The target is a methylated-DNA–[protein]-cysteine S-methyltransferase from Actinomycetota, a DNA repair enzyme that moves alkyl groups from damaged DNA onto one of its own cysteines. The sequence used here may be a single domain of it.

Target sequence: MQRAVRSAPYPTEWGPGWVCWDPTGIVHIDLPGAVRPAADNHTIPPEVSALCASLEAYFAGIGELPAAPGLVARAGTTPWRAAVYRIVSAIVTGTTMTYTEVAAAAARPGAARAVGAAMAANPFAPVIPCHRVVGSDGSLRGYRGGVAMKQRLLAMEGSP

The site is a patch made of helix residues A83, R86, I87, A90, E101, A105 and A106, with loop residues I91, T95, T96, M97 and A107. It is mostly nonpolar, with one positive charge (R86) and one negative (E101).

The binder is an 82-residue minibinder that meets this patch mainly through its helix 4.

Starting binder: PEEIVERLKKLSPEEQRAAIRQVKIEAEAALRQDPSLEEHEELMELLFLVAEYSLDPDLYKLYVRVTLMRRDKRKAEEAARQ

Backbone model:
Amino acid sequence: MQRAVRSAPYPTEWGPGWVCWDPTGIVHIDLPGAVRPAADNHTIPPEVSALCASLEAYFAGIGELPAAPGLVARAGTTPWRAAVYRIVSAIVTGTTMTYTEVAAAAARPGAARAVGAAMAANPFAPVIPCHRVVGSDGSLRGYRGGVAMKQRLLAMEGSP
Amino acid sequence: PEEIVERLKKLSPEEQRAAIRQVKIEAEAALRQDPSLEEHEELMELLFLVAEYSLDPDLYKLYVRVTLMRRDKRKAEEAARQ
Repeated sequence: MQRAVRSAPYPTEWGPGWVCWDPTGIVHIDLPGAVRPAADNHTIPPEVSALCASLEAYFAGIGELPAAPGLVARAGTTPWRAAVYRIVSAIVTGTTMTYTEVAAAAARPGAARAVGAAMAANPFAPVIPCHRVVGSDGSLRGYRGGVAMKQRLLAMEGSP
Repeated sequence: PEEIVERLKKLSPEEQRAAIRQVKIEAEAALRQDPSLEEHEELMELLFLVAEYSLDPDLYKLYVRVTLMRRDKRKAEEAARQ
């Protein structure tokens, strides 16, 4: 049961992305450019449809990312990682924080590498906006959808 | 600030919501006088602890806002030394 994951696409000019769910709820978001078989022909839950619409609007530059405290809680497999995701979710569009700044804000200064691990493990990009976390030298480091997508999202959001 | 959070935990849910609202009001008032909360370090700590207990998105946003204000102020001070 838990291994049976269903998906629904959200279209973007960069190709489709996917919202994936199982009986427990939404389990991850695939960024545009992911390769998946043809969409399942099952009923799409209303919460999945709503998220797909929000993601489509966001990638089109005409909508904001939704607040998703339930997804933030689901992503946080430890209390500290949950705190990291809550801090990252509080970074408003058009701004960024460094890995070091996020670590300090989460009461663990010096834990920048662990913040990086949390960003890499984020199952709900871009709703948990890990693309807004950057290196102190301005480098983008990495992103699940690739550094080019991270650059495009930051530019679309008006980040310097 | 830890003692205040421990007292908060003992309140009824309705009383907790009112106390959290009061923390937001106090923080907003302090921000009008001290945008980086440099003179209100205990309030900054309280924001974080109450945010972690309540999981309130608005408190996290206030906390991150102050963090960014402190960063921007440090950057401006470094630029002025040149």

No laboratory measurement lies behind what follows: structures and binding outcomes alike are computed, and whether any of these designs really binds is unknown. Each round makes one edit to the template, the best design so far, and an edit is carried forward only if it improves on it.

## Round 1: Y60->Q

I'm tempted to drop Y60->Q, on binder helix 4, from the panel. Would that mean missing a better binder?

No, drop it; predicted binding falls far below the template, which stays as it is. In the template, Y60 lies against the target's R86 and I87. With Q60 the model finds no reliable placement for the complex, so there are no new contacts to read. A likely reason is that glutamine has no aromatic ring to cover those two residues.

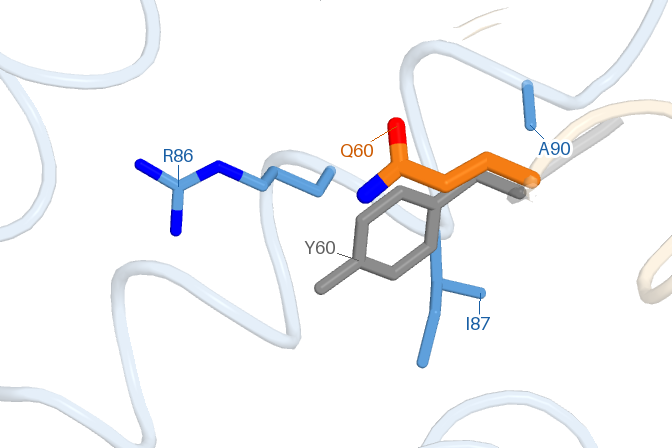
Y60->Q laid onto the earlier design's pose, with the old side chain in gray, the new one in orange and target residues R86, I87 and A90 in blue. In every panel, a dashed line is a polar contact in that particular model; only those that persist from model to model count as bonds in the text.

## Round 2: R71->F

Is R71->F, also on binder helix 4, a neutral change as far as binding goes?

No, it's detrimental by a large margin in the prediction, and the template is kept. R71 forms a salt bridge with the target's E101, and its side chain hydrogen-bonds to the backbone of T96. F71 leaves the complex without a trustworthy pose. Phenylalanine has no charge to offer E101, which probably explains much of the loss.

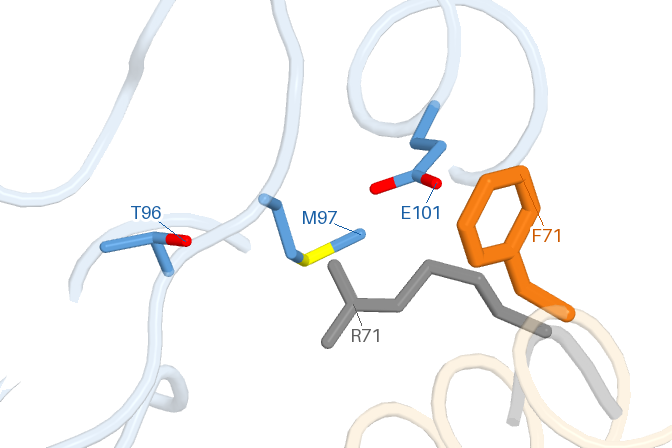
R71->F laid onto the earlier design's pose, with target residues T96, M97 and E101.

## Round 3: L55->Q

Rate L55->Q, in a binder loop, as positive, negative, or null for affinity.

Negative, most likely: the design is predicted to be worse, and the template stands. L55 rests on the target's R86, and Q55 still does. Elsewhere, binder E52 gains a salt bridge with R86, Y60 a hydrogen bond to R86 and V64 a contact with M97, while F48 loses A107. Those gains don't rescue the design, perhaps because a polar side chain suits this spot less well than a nonpolar one.

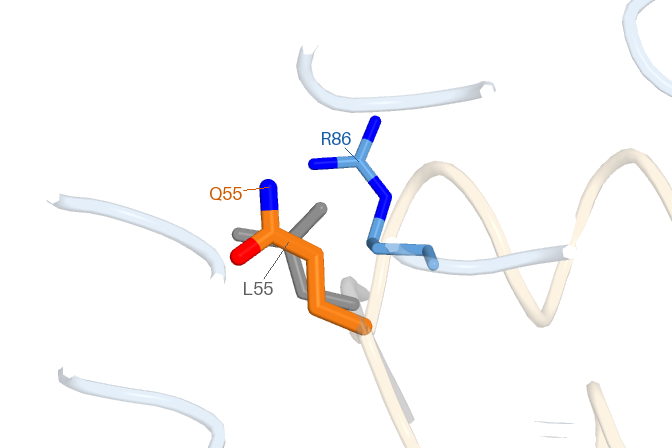
L55->Q beside target residue R86.

## Round 4: R71->S

I'm tempted to drop R71->S from the panel. Would that mean missing a better binder?

No, drop it; binding is predicted to decline, though less steeply than with phenylalanine here, and the template is unchanged. R71's salt bridge with the target's E101 and its bond to the T96 backbone both go. S71 stays against E101 and hydrogen-bonds to it, and binder K75 picks up a salt bridge with the same residue. Binder E52 and Y60 also gain polar links to R86, while F48 loses A107. Serine is small and uncharged, so it probably replaces only part of what arginine supplies.

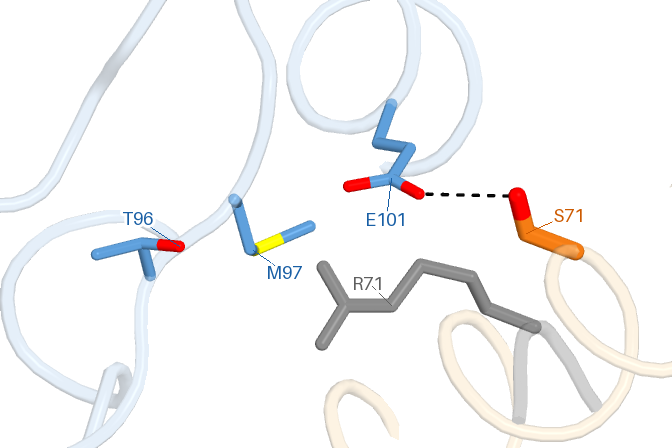
R71->S with target residues T96, M97 and E101.

## Round 5: V64->F

Is V64->F, on binder helix 4, a neutral change as far as binding goes?

No, it's detrimental, with a large predicted drop, so the template remains. V64 fits against the target's I87 and A90. Once F64 replaces it, the complex can't be placed with confidence. Both side chains are nonpolar, so size is the likelier problem: phenylalanine is much bulkier than valine.

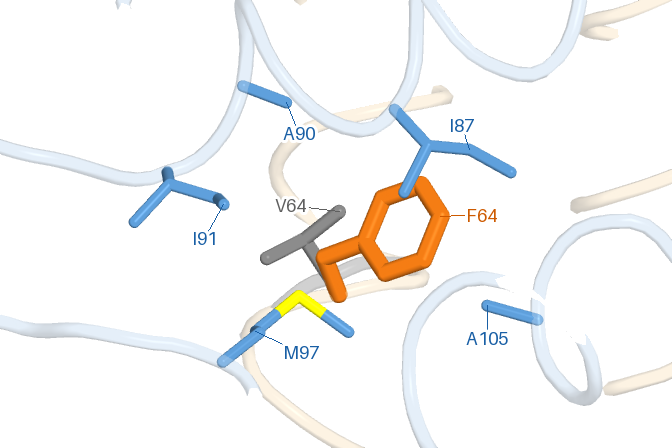
V64->F laid onto the earlier design's pose, with target residues I87, A90, I91, M97 and A105.

## Round 6: L55->V

Rate L55->V as positive, negative, or null for affinity.

Null, most likely: predicted binding is about the same, and the template is not replaced. L55 touches the target's R86, and V55 keeps that contact. Valine is slightly smaller than leucine but just as nonpolar, which may be why little changes.

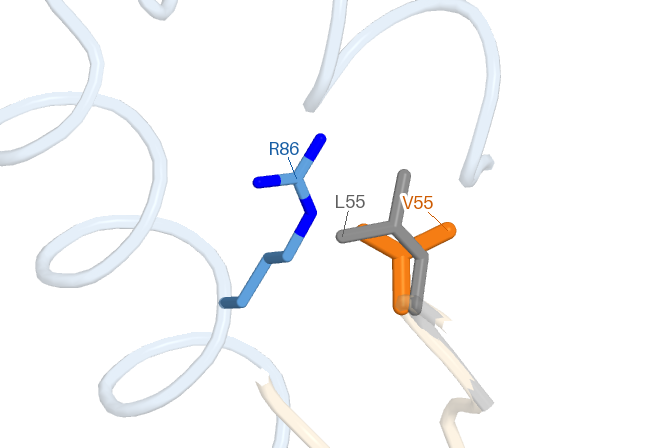
L55->V beside target residue R86.

## Round 7: V64->P

I'm tempted to drop V64->P from the panel. Would that mean missing a better binder?

No, drop it; binding is predicted to be far worse, and the template holds. V64's contacts with the target's I87 and A90 have no dependable counterpart, because the model can't settle the complex with P64. Proline tends to disrupt helices, and this position is in one, so the helix itself may suffer.

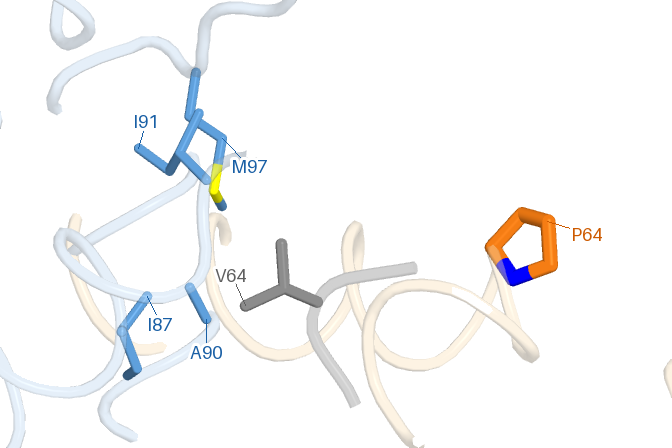
V64->P laid onto the earlier design's pose, with target residues I87, A90, I91 and M97.

## Round 8: Y63->F

Is Y63->F, on binder helix 4, a neutral change as far as binding goes?

No, it's beneficial in the prediction, and F63 is carried forward into the template. Y63 touches the target's A105 and hydrogen-bonds to its backbone. F63 gives up that bond, keeps A105 and adds I87. Around it, binder E52 gains a salt bridge with R86 and Y60 a hydrogen bond to R86. F48 moves from A107 to I87, Y60 leaves I87, and L68 leaves M97. Phenylalanine lacks tyrosine's polar hydroxyl, which may suit these nonpolar neighbors better, though the wider shifts could matter as much.

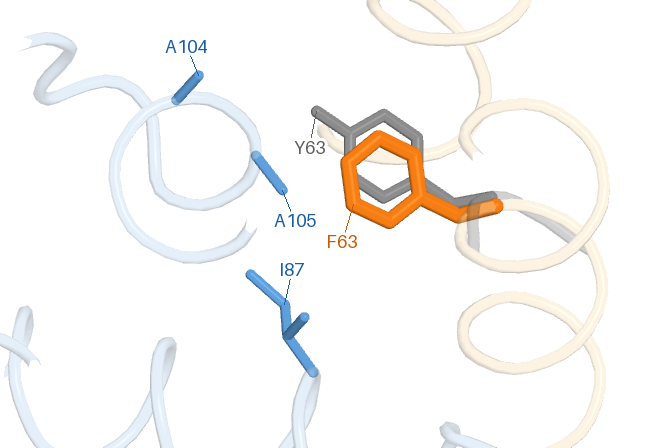
Y63->F with target residues I87, A104 and A105.

## Round 9: R71->H

Rate R71->H as positive, negative, or null for affinity.

Negative, most likely, and by a wide predicted margin; the template, now with F63, stays. Here R71 holds a salt bridge with the target's E101. H71 yields no pose worth trusting. Histidine is mostly uncharged at neutral pH, so it is probably a weaker partner for a negative residue.

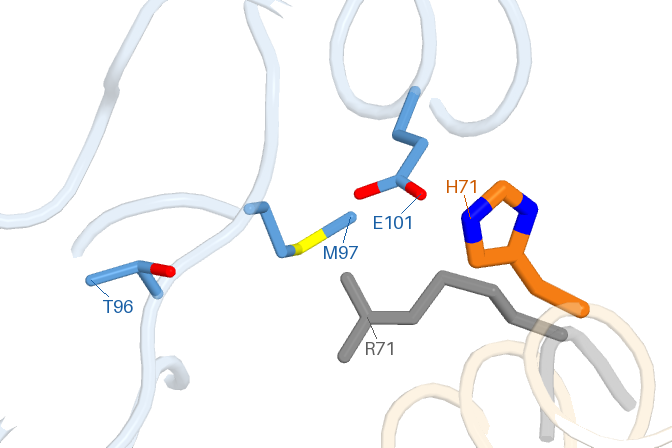
R71->H laid onto the earlier design's pose, with target residues T96, M97 and E101.

## Round 10: E52->M

I'm tempted to drop E52->M, on binder helix 3, from the panel. Would that mean missing a better binder?

No, drop it; predicted binding declines, and the template is kept. E52 forms a salt bridge with the target's R86, whereas M52 has no lasting contact with the target. Binder Y60 also loses its hydrogen bond to R86, though it regains I87. Methionine carries no charge, so R86 is probably left without its opposite partner.

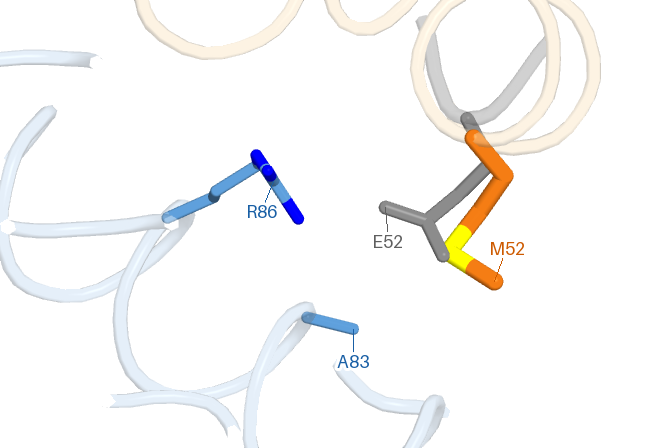
E52->M with target residues A83 and R86.

## Round 11: Y60->W

Is Y60->W a neutral change as far as binding goes?

No, it's detrimental, and the predicted loss is large; the template stands. Y60 lies on the target's R86 and hydrogen-bonds to it. W60 touches both R86 and I87 but loses the hydrogen bond, while binder E52 drops its salt bridge with R86 and F48 its contact with I87. An aromatic ring alone seems not to be enough here, and tryptophan's extra bulk may be part of the trouble.

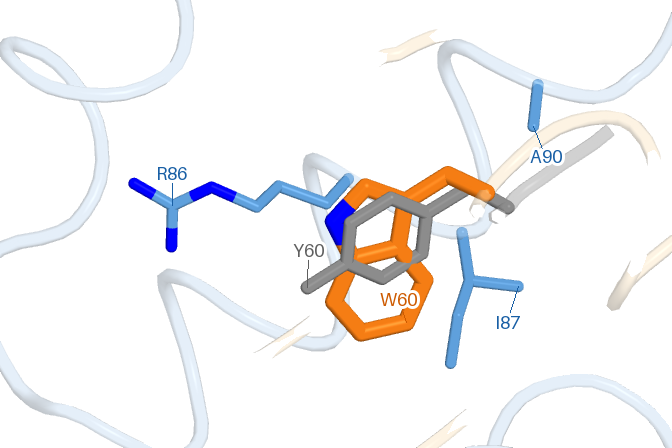
Y60->W with target residues R86, I87 and A90.

## Round 12: R71->L

Rate R71->L as positive, negative, or null for affinity.

Negative, most likely: predicted binding is far worse, and the template doesn't change. The salt bridge between R71 and the target's E101 is again at stake, and L71 leaves the complex with no reliable pose. Leucine is nonpolar and can't answer E101's charge, which is the probable cause.

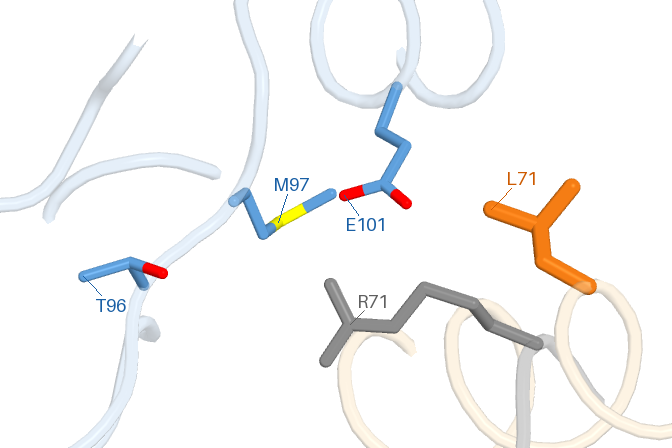
R71->L with target residues T96, M97 and E101.

## Round 13: T67->I

I'm tempted to drop T67->I, on binder helix 4, from the panel. Would that mean missing a better binder?

Yes, keep it; it is predicted to bind better, and I67 joins F63 in the template. T67 only grazes the target's M97, while I67 sits firmly against it. Nearby, binder L68 gains T95 and F48 loses I87. Isoleucine is larger and less polar than threonine, a plausible match for a methionine.

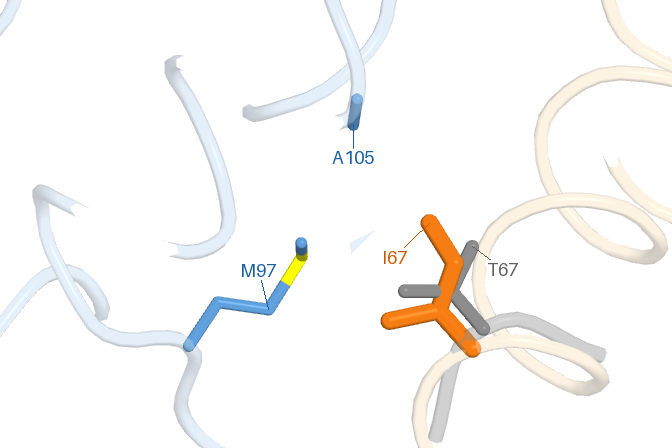
T67->I with target residues M97 and A105.

## Round 14: L31->M

Is L31->M, on binder helix 2, a neutral change as far as binding goes?

Yes, neutral: binding is predicted to be about the same, and the template stays. Neither L31 nor M31 has a steady contact with the target. The swap also keeps the side chain nonpolar, so little reason for a change is visible.

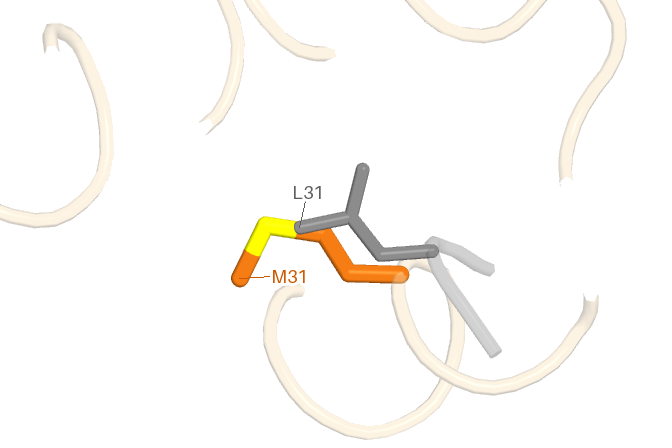
L31->M, with no target residue close enough to be drawn.

## Round 15: Y60->R

Rate Y60->R as positive, negative, or null for affinity.

Negative, most likely, with predicted binding far worse; the template is retained. Y60 covers the target's R86 and hydrogen-bonds to it. R60 gives no confident placement. Two positive charges repel, so an arginine facing R86 is probably unwelcome.

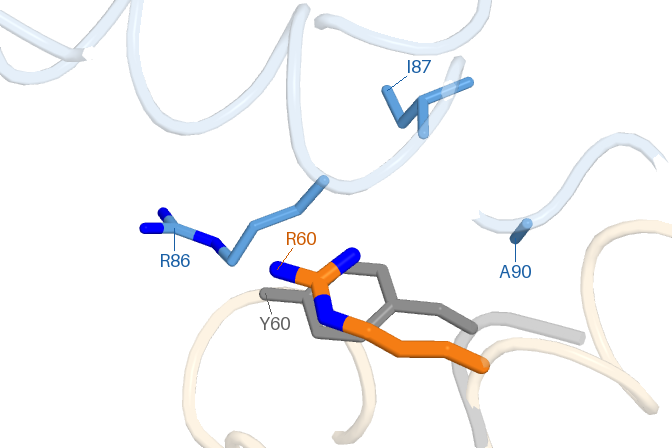
Y60->R laid onto the earlier design's pose, with target residues R86, I87 and A90.

## Round 16: E28->D

I'm tempted to drop E28->D, on binder helix 2, from the panel. Would that mean missing a better binder?

No, it is predicted to bind about the same, and the template goes on unchanged. E28 has no steady contact with the target, and neither does D28. The negative charge is kept too, so a flat result is unsurprising.

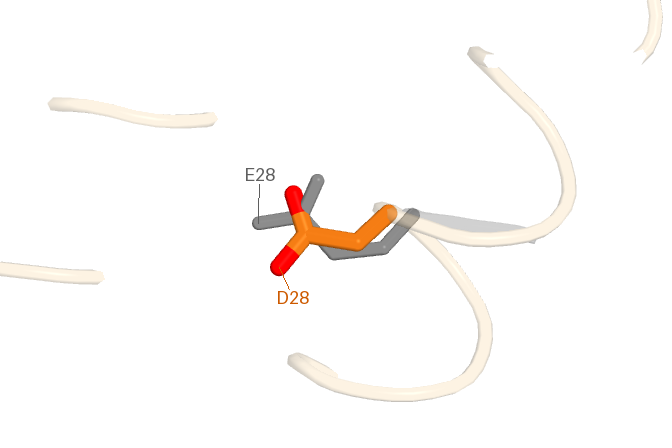
E28->D, with no target residue close enough to be drawn.

## Round 17: Y60->D

Is Y60->D a neutral change as far as binding goes?

No, it's detrimental in the prediction, though less so than glutamine, tryptophan or arginine here, and the template stays. Y60's hydrogen bond to the target's R86 gives way to a salt bridge from D60, which still touches R86. Meanwhile binder E52 loses its own salt bridge with R86. One charge pairing seems to replace another, while the aromatic ring is lost.

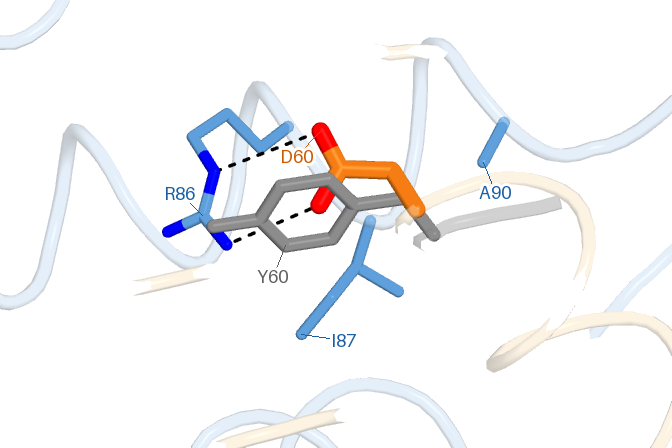
Y60->D with target residues R86, I87 and A90.

## The best design

The best design overall is the template with F63 and I67, predicted to be far better than the starting binder.

Final binder: PEEIVERLKKLSPEEQRAAIRQVKIEAEAALRQDPSLEEHEELMELLFLVAEYSLDPDLYKLFVRVILMRRDKRKAEEAARQ

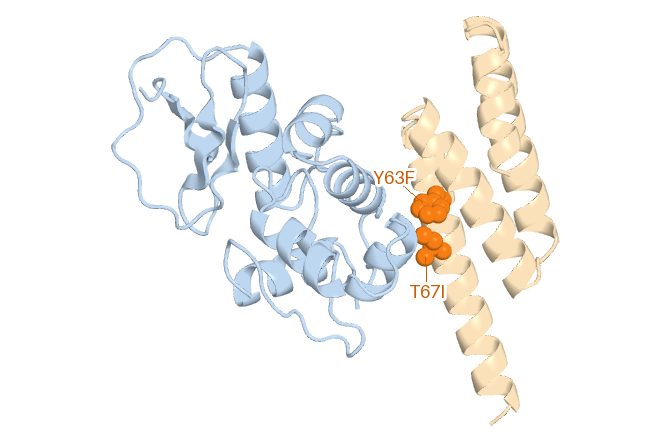
The whole final complex, with the target in pale blue, the binder in pale orange and the side chains that differ from the start as orange spheres.

## What this target wants from a binder

The predictions favor a helix with a nonpolar face and a charged or polar group at each end of the patch. Against the target's R86, they favor tyrosine at binder position 60, where all four replacements lose, and glutamate at 52, where methionine loses. Position 55 takes leucine or valine equally well, but not glutamine.

In the nonpolar middle, they favor phenylalanine at 63, near I87 and A105, and isoleucine at 67, against M97. Each helped in its own round, though neighboring contacts moved too, so the direct contacts may not be the whole story. Valine at 64 should stay: phenylalanine and proline both fail there.

Near E101, they favor arginine at 71. Phenylalanine, histidine and leucine all cost a great deal, and serine costs less but still loses.

What to avoid, then, is a positive charge facing R86, an uncharged replacement facing E101, and added bulk or proline at 64. Binder F48, K61 and L68 also touch the target in the final model, but no edit tests them, so their importance remains open.